# A nanobody against a WRKY domain

The target is a WRKY domain-containing protein from flowering plants (Mesangiospermae), a member of a family known for DNA-binding transcription factors. The site combines a strand surface bearing hydrophobic and aromatic side chains with loops that mix charged and nonpolar residues.

Target sequence: MDPGHRISFRARSAVEVIDDGYKWRKYGKKSVKDSPNPRNYYRCSTEGCMVKKRVQRDCEDPSYVITTYDGVHNHLRPGVHLLPPP

Starting nanobody: EVQLVESGGGLVEAGGSLRLSCVASGLRFGYFGTAWFRQVPGQEREFVSHISASGGSTYYADSVKGRFTISRDNAKNAMYLQMNELKPDDTAVYYCAASLYPFSIELPSGFYQFWGQGTQVTVSS

Predicted structure:
């Protein structure tokens, strides 16, 4: 795991957890200071993958969701394959 | 082994056009969100354009909107950037990138795990 690899994006979404094609297990929820919206915590369901995801509705515009990833997947999404070597 | 190889860069006069190509091996572009970034020495990589895995959604940085067109050809496993009305400020190394995430929105460069070596575009005034 690369603990220094954290990236975020903000996107308009009616669904709080935006479908990114990976499988996740929720492992926590925390109240956030000065926000009416809690932060939900997920870990990648794939064995051996250490990626975590945090999801929170934006406090200024709740039509937006902020998604933050910690780490980089060591596998592809289900149903996606690399091409064989030539 | 995944490789992304850009081509089509070069020297062009302001107002001119160039078409960049990115050909992939080791992965199928139709499964990945893909993008063009550019970089001027001493600056961070700048987002240029994104095309969704399906090819149904495109997104452009404001600085290139209306002048640049991103496209893909899944049969050739290739992505393209048509650059029209080029300006000196478009001078940069252009990079092809692919993300493990299929999103069809502007994403920071940290979301892209596969990168090409870059191709130089130089726009003379």
């Amino acid at each position: 795991m690369d603990p220094g690899h954290r990236i975020s994006f903000r996107a308009r979404s009616a669904v709080e957890v935006i479908d990114d094609g990976y499988k996740w297990r929720k492992y926590g929820k925390k109240s956030v200071k000065d926000s009416p919206n809690p932060r939900n915590y997920y870990r990648c369901s794939t064995e051996g993958c250490m990626v975590k995801k945090r999801v929170q509705r934006d406090c200024e515009d709740p039509s937006y969701v902020i998604t933050t990833y910690d780490g980089v997947h060591n596998h592809l999404r289900p149903g996606v394959h690399l091409l064989p070597p030539p | 082994e995944v490789q992304l190889v850009e081509s089509g860069g070069g020297l062009v006069e302001a107002g001119g056009s160039l078409r960049l190509s990115c050909v992939a091996s080791g992965l199928r572009f139709g499964y990945f969100g893909t993008a063009w970034f550019r970089q001027v020495p001493g600056q961070e990589r700048e987002f240029v354009s994104h095309i969704s895995a399906s090819g149904g959604s495109t997104y452009y940085a404001d600085s290139v909107k209306g002048r640049f067109t991103i496209s893909r050809d899944n049969a050739k496993n290739a992505m393209y950037l048509q650059m029209n009305e080029l300006k000196p400020d478009d001078t940069a190394v252009y990079y092809c990138a692919a993300s493990l995430y299929p999103f069809s929105i502007e994403l920071p460069s940290g979301f892209y795990q596969f990168w090409g070596q870059g191709t130089q575009v130089t726009v003379s005034s």

All structures here are computed, and the effect of each substitution is inferred from a predicted complex rather than measured. Numbering runs sequentially along each chain, without an antibody scheme.

Initially, the binder's CDR3 loop spans target strand residues Ile7, Phe9 and Tyr69 and the loops around Asp20 and Arg77. CDR1 meets the target's tail, from Leu76 to Leu83. Every substitution is made in the binder, on the best design so far, called the parent.

## CDR3 beside the target's Asp20 and Tyr69

The first design has alanine in place of Tyr101, which lies against target Asp20, Tyr22, Tyr69 and His73 and hydrogen-bonds to that histidine. The substitution appears to impair predicted binding, so the parent stays. The nanobody can no longer be placed reliably, suggesting that a methyl group cannot replace the ring and hydroxyl as an anchor.

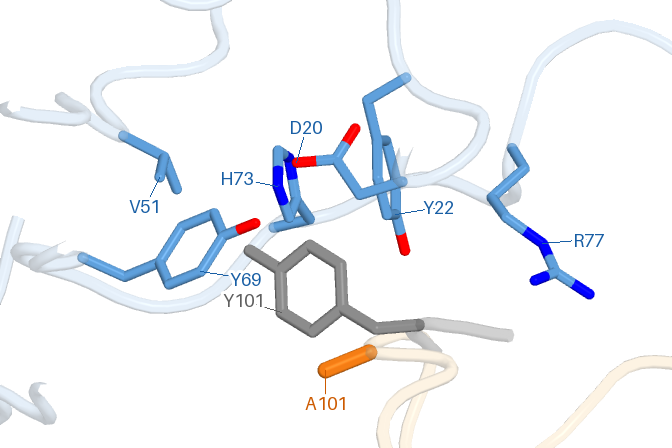
Alanine (orange, new) in place of Tyr101 (gray, old), with target residues including Asp20, Tyr22, Tyr69 and His73 in blue. Throughout, dashed lines are the polar contacts of just the one model drawn; the discussion ignores those that don't recur across predictions.

Next comes alanine in place of Pro102, which touches target Asp20 and Arg77. Applied to the parent, it favors modelled binding and is carried forward. Ala102 still meets Arg77 and forms a backbone-to-backbone hydrogen bond with Asp20, plausibly because alanine has the amide hydrogen that proline lacks. Elsewhere, binder Phe103 reaches target Tyr69 and binder Pro108 reaches target Phe9, while binder Phe32 and Gln113 leave target Leu76 and Val72, respectively.

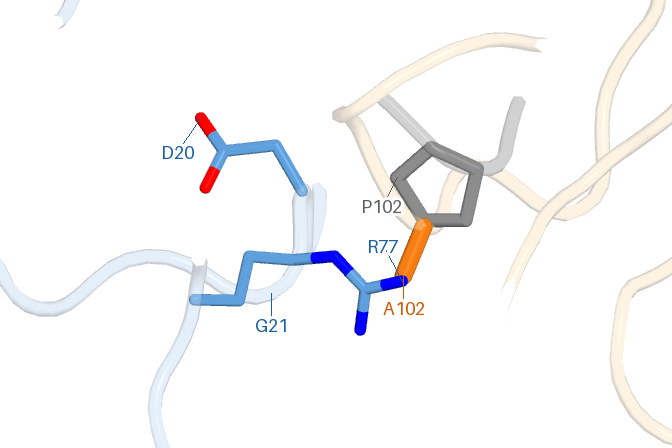
Alanine in place of Pro102, beside target Asp20, Gly21 and Arg77.

Tyrosine goes in place of Phe103, whose ring contacts target Phe9, Ile18, Asp20 and Tyr69. This variant shows essentially unchanged predicted binding and is not kept. The contacts persist, joined by a hydrogen bond to Tyr69 that may only repay the cost of taking the hydroxyl out of water.

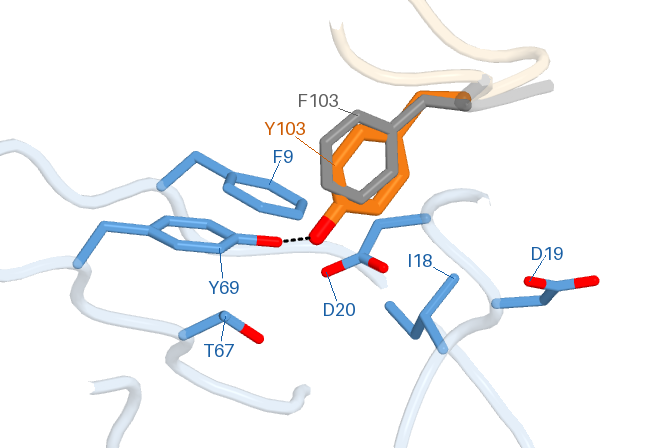
Tyrosine in place of Phe103, among target Phe9, Ile18, Asp20 and Tyr69.

One design combines glutamine in place of Tyr101, tryptophan in place of Phe103 and serine in place of Phe111. All three original rings touch target Tyr69, and Phe111 also covers target Ile7, Ser8 and Phe9. In this mutant, computed binding is greatly diminished, and the parent stands. No dependable binding arrangement emerges. Disrupted aromatic packing is a likely cause, though no single substitution can be blamed.

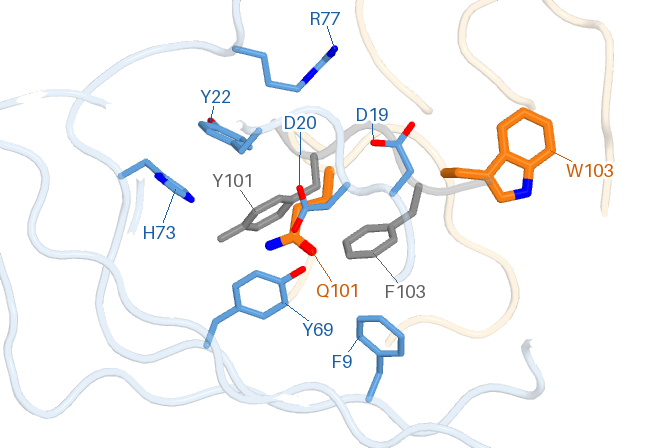
Glutamine in place of Tyr101 and tryptophan in place of Phe103, overlaid on the parent's pose near target Phe9, Asp20, Tyr69 and His73.

## CDR3 from the strand surface to the target's Leu76

Arginine is tried in place of Leu107, which rests on target Phe9. It pushes predicted binding sharply downward and is dropped. The nanobody's position becomes uncertain, perhaps because a long, charged side chain suits this nonpolar patch poorly.

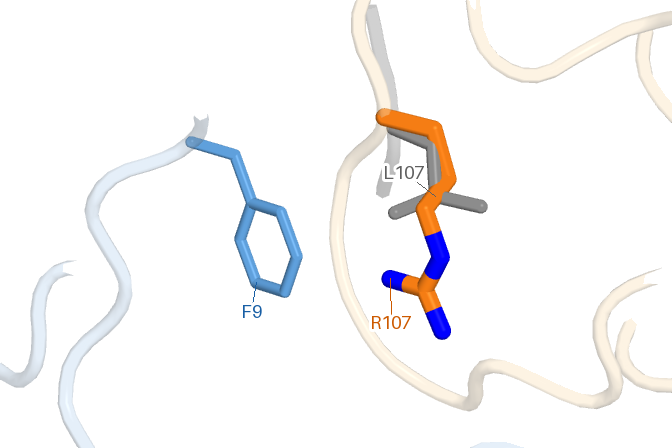
Arginine in place of Leu107, near target Phe9.

Another design has phenylalanine in place of Gly110, which only grazes target Ile7. Swapped into the parent, it impairs modelled binding, so glycine stays. The complex is too uncertain to assign contacts. The loop may need glycine's small size or backbone freedom.

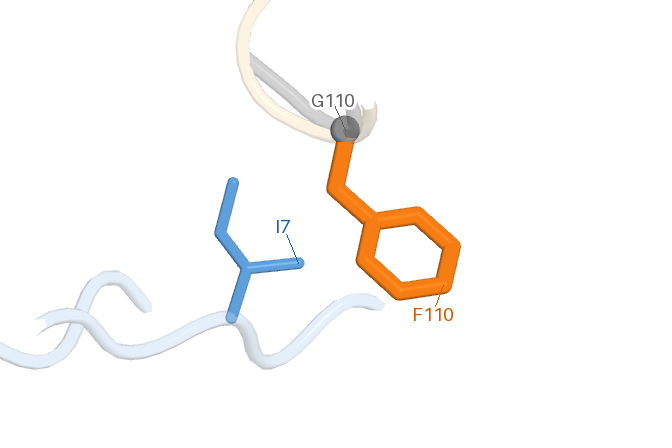
Phenylalanine in place of Gly110, near target Ile7.

Threonine goes in place of Leu100, whose backbone hydrogen-bonds to target Arg77. This appears to improve predicted binding, and the design becomes the parent. Thr100 keeps the bond and adds contact with target Leu76, so its shorter, branched side chain may fit more closely against the loop.

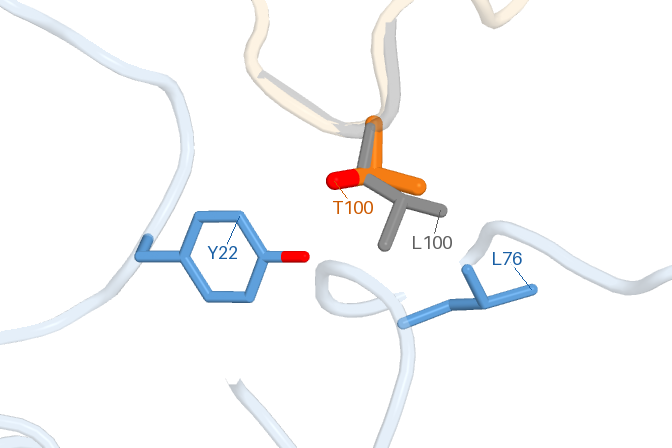
Threonine in place of Leu100, with target Tyr22 and Leu76.

Next is leucine in place of Pro108, another neighbor of target Phe9. Applied to the parent, it strongly disfavors computed binding and is set aside. Leu108 merely brushes target Ser8, and binder Leu107 also loses Phe9. Proline's rigid ring probably shapes the turn that presents both side chains.

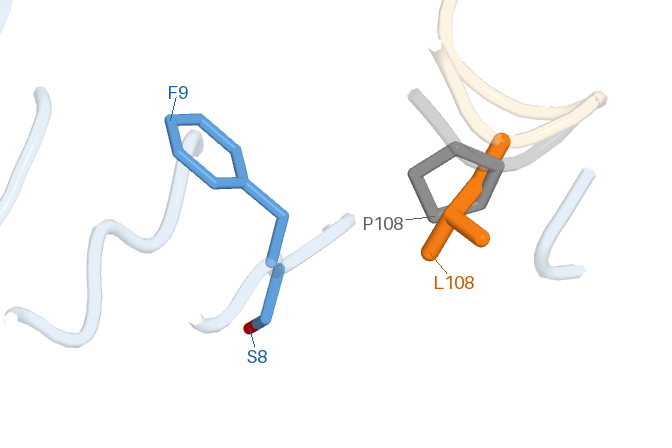
Leucine in place of Pro108, with target Ser8 and Phe9.

Tyrosine is tried in place of Gly110, still at the fringe of target Ile7. The variant shows reduced predicted binding, leaving the parent unchanged. Yet Tyr110 lies against Ile7 and hydrogen-bonds to the backbone of target Ser8. These added contacts do not explain the decline, which may again reflect the loss of glycine.

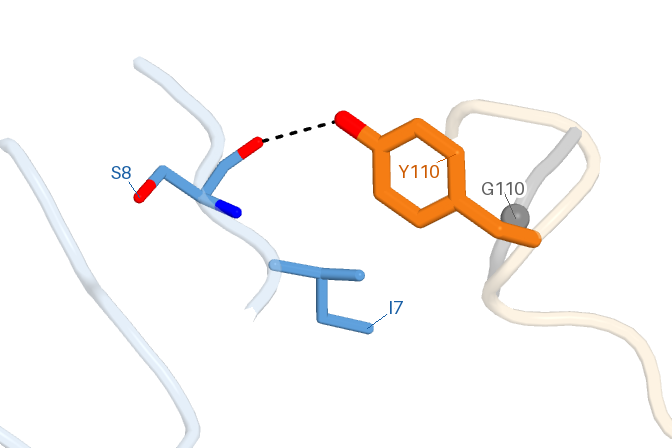
Tyrosine in place of Gly110, beside target Ile7 and Ser8.

## CDR1 and the target's tail

Tryptophan goes in place of Leu27, which has only glancing contact with target Leu82 and Leu83. The mutant's modelled binding is diminished, and leucine is retained. Trp27 does settle against Leu82, but its bulk may disturb the shape of CDR1.

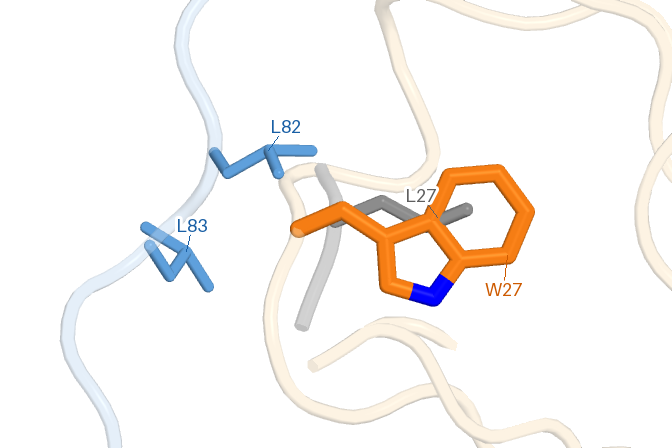
Tryptophan in place of Leu27, with target Leu82 and Leu83.

The next design has aspartate in place of Tyr31, which touches target Val80 and hydrogen-bonds through its backbone to target Arg77. This pushes predicted binding upward and is carried forward. Both interactions remain, so the contacts alone offer no explanation. Attraction between the new carboxylate and the positive Arg77 is one possibility.

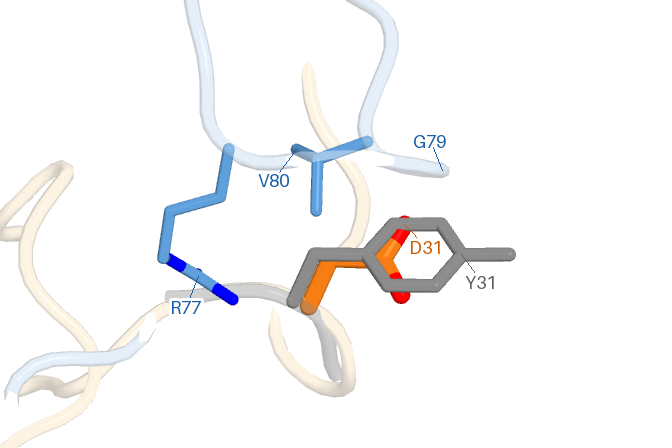
Aspartate in place of Tyr31, near target Arg77, Gly79 and Val80.

Methionine is tried in place of Thr34, which makes no consistent target contact. Swapped into the parent, it severely impairs computed binding and is discarded. Met34 also has no stable contact, while binder Arg28 loses target Leu83. The effect is probably indirect, with the larger side chain shifting CDR1.

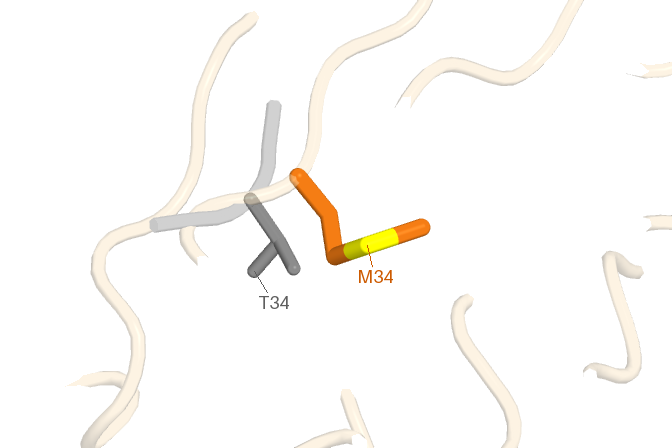
Methionine in place of Thr34, with no target residue close enough to draw.

## The flanks at the target's Ile7 and Leu82

Phenylalanine in place of Gly110 returns, now in a parent carrying Thr100 and Asp31, where glycine still skims target Ile7. It again appears to impair predicted binding and is not kept. This time the ring sits on Ile7, but binder Phe111 loses target Ser8, suggesting that bulk here unsettles the neighboring packing.

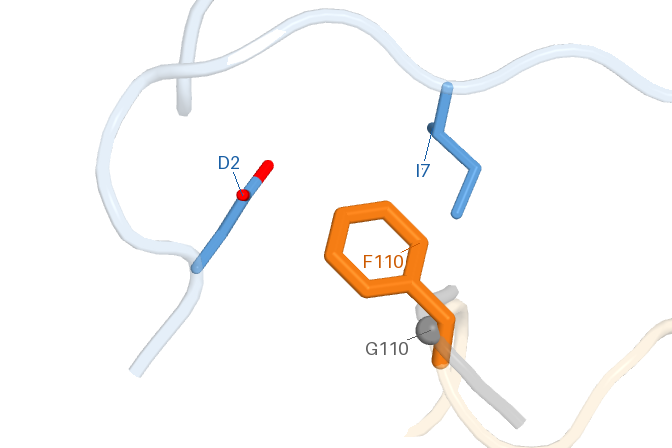
Phenylalanine in place of Gly110, with target Asp2 and Ile7.

Asparagine goes in place of Phe111, which spans target Ile7, Ser8, Phe9 and Tyr69. Applied to the parent, it strongly disfavors modelled binding, so phenylalanine remains. Asn111 reaches only Ile7. A small polar amide presumably cannot cover this largely hydrophobic surface.

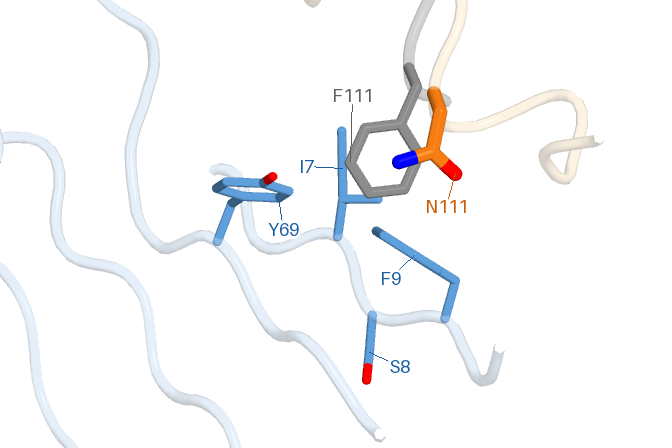
Asparagine in place of Phe111, with target Ile7, Ser8, Phe9 and Tyr69.

Serine is tried in place of Leu27, at the edge of target Leu82 and Leu83. The variant shows greatly reduced predicted binding and is dropped. Ser27 has no lasting target contact, and binder Val2, Phe32 and Thr100 lose target Leu82, Val80 and Leu76, respectively. Together with the tryptophan result, this suggests that leucine is well sized to brace the surrounding loops.

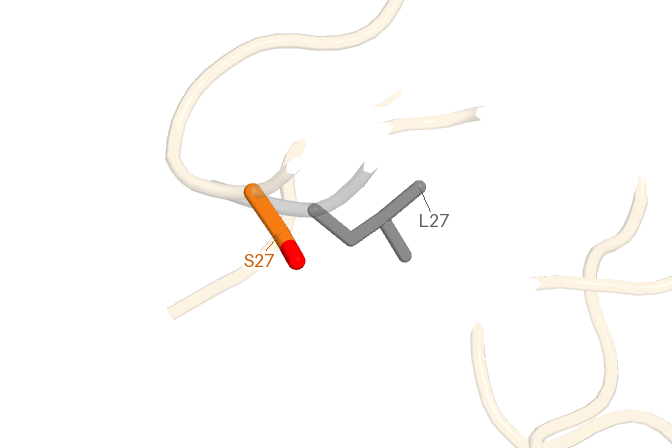
Serine in place of Leu27, with the parent overlaid on the new pose and no target residue near enough to draw.

## CDR1 and the patch around the target's Phe9

A combined design has proline in place of Gly33, tyrosine in place of Phe103 and leucine in place of Ile105. Gly33 has no regular target contact, Phe103 meets target Phe9, Ile18, Asp20 and Tyr69, and Ile105 touches target Phe9. The mutant's computed binding is enhanced, and all three substitutions are kept. Tyr103 adds its hydrogen bond to Tyr69, Leu105 stays on Phe9, and binder Phe32 regains target Leu76. Pro33 makes no steady contact but might stiffen CDR1. The gain cannot be assigned to any one substitution, and Tyr103 alone is neutral in an earlier parent.

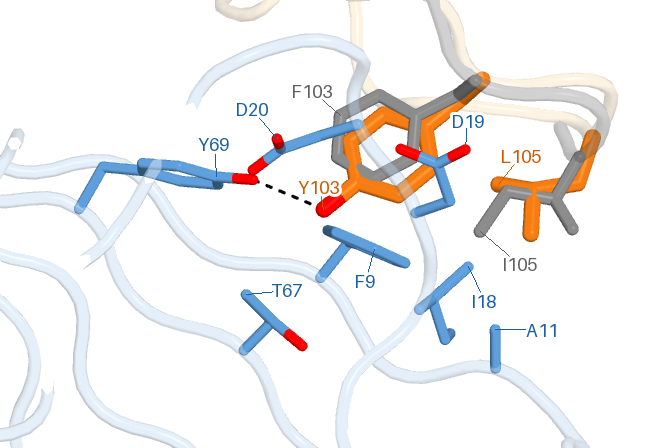
Tyrosine in place of Phe103 and leucine in place of Ile105, near target Phe9, Ile18, Asp20 and Tyr69.

## The whole interface

This last design is the best overall, with a confidently modelled interface and far better predicted binding than the start. It carries Asp31, Pro33, Thr100, Ala102, Tyr103 and Leu105.

Final nanobody: EVQLVESGGGLVEAGGSLRLSCVASGLRFGDFPTAWFRQVPGQEREFVSHISASGGSTYYADSVKGRFTISRDNAKNAMYLQMNELKPDDTAVYYCAASTYAYSLELPSGFYQFWGQGTQVTVSS

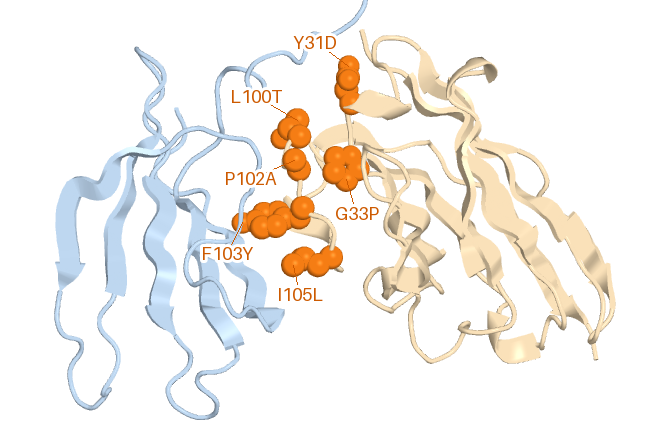
The final complex, with the target pale blue, the binder pale orange and side chains that differ from the start as orange spheres.

The predictions favor an aromatic core in CDR3: Tyr101 against target Tyr22 and His73, with phenylalanine or tyrosine at 103 and Phe111 against target Phe9 and Tyr69. Nonpolar binder residues complete the patch around Phe9, namely leucine or isoleucine at 105, Leu107 and Pro108.

Along the target's loops, they favor alanine at binder position 102, whose backbone can bond to target Asp20, threonine at 100 beside target Leu76, and aspartate at 31 near target Arg77.

They disfavor removing the aromatic anchors, putting arginine at 107, exchanging Pro108 for leucine, or adding a ring at 110. They also favor keeping binder Leu27 and Thr34, which, like Gly110, have little target contact and probably matter through the loop shapes they support.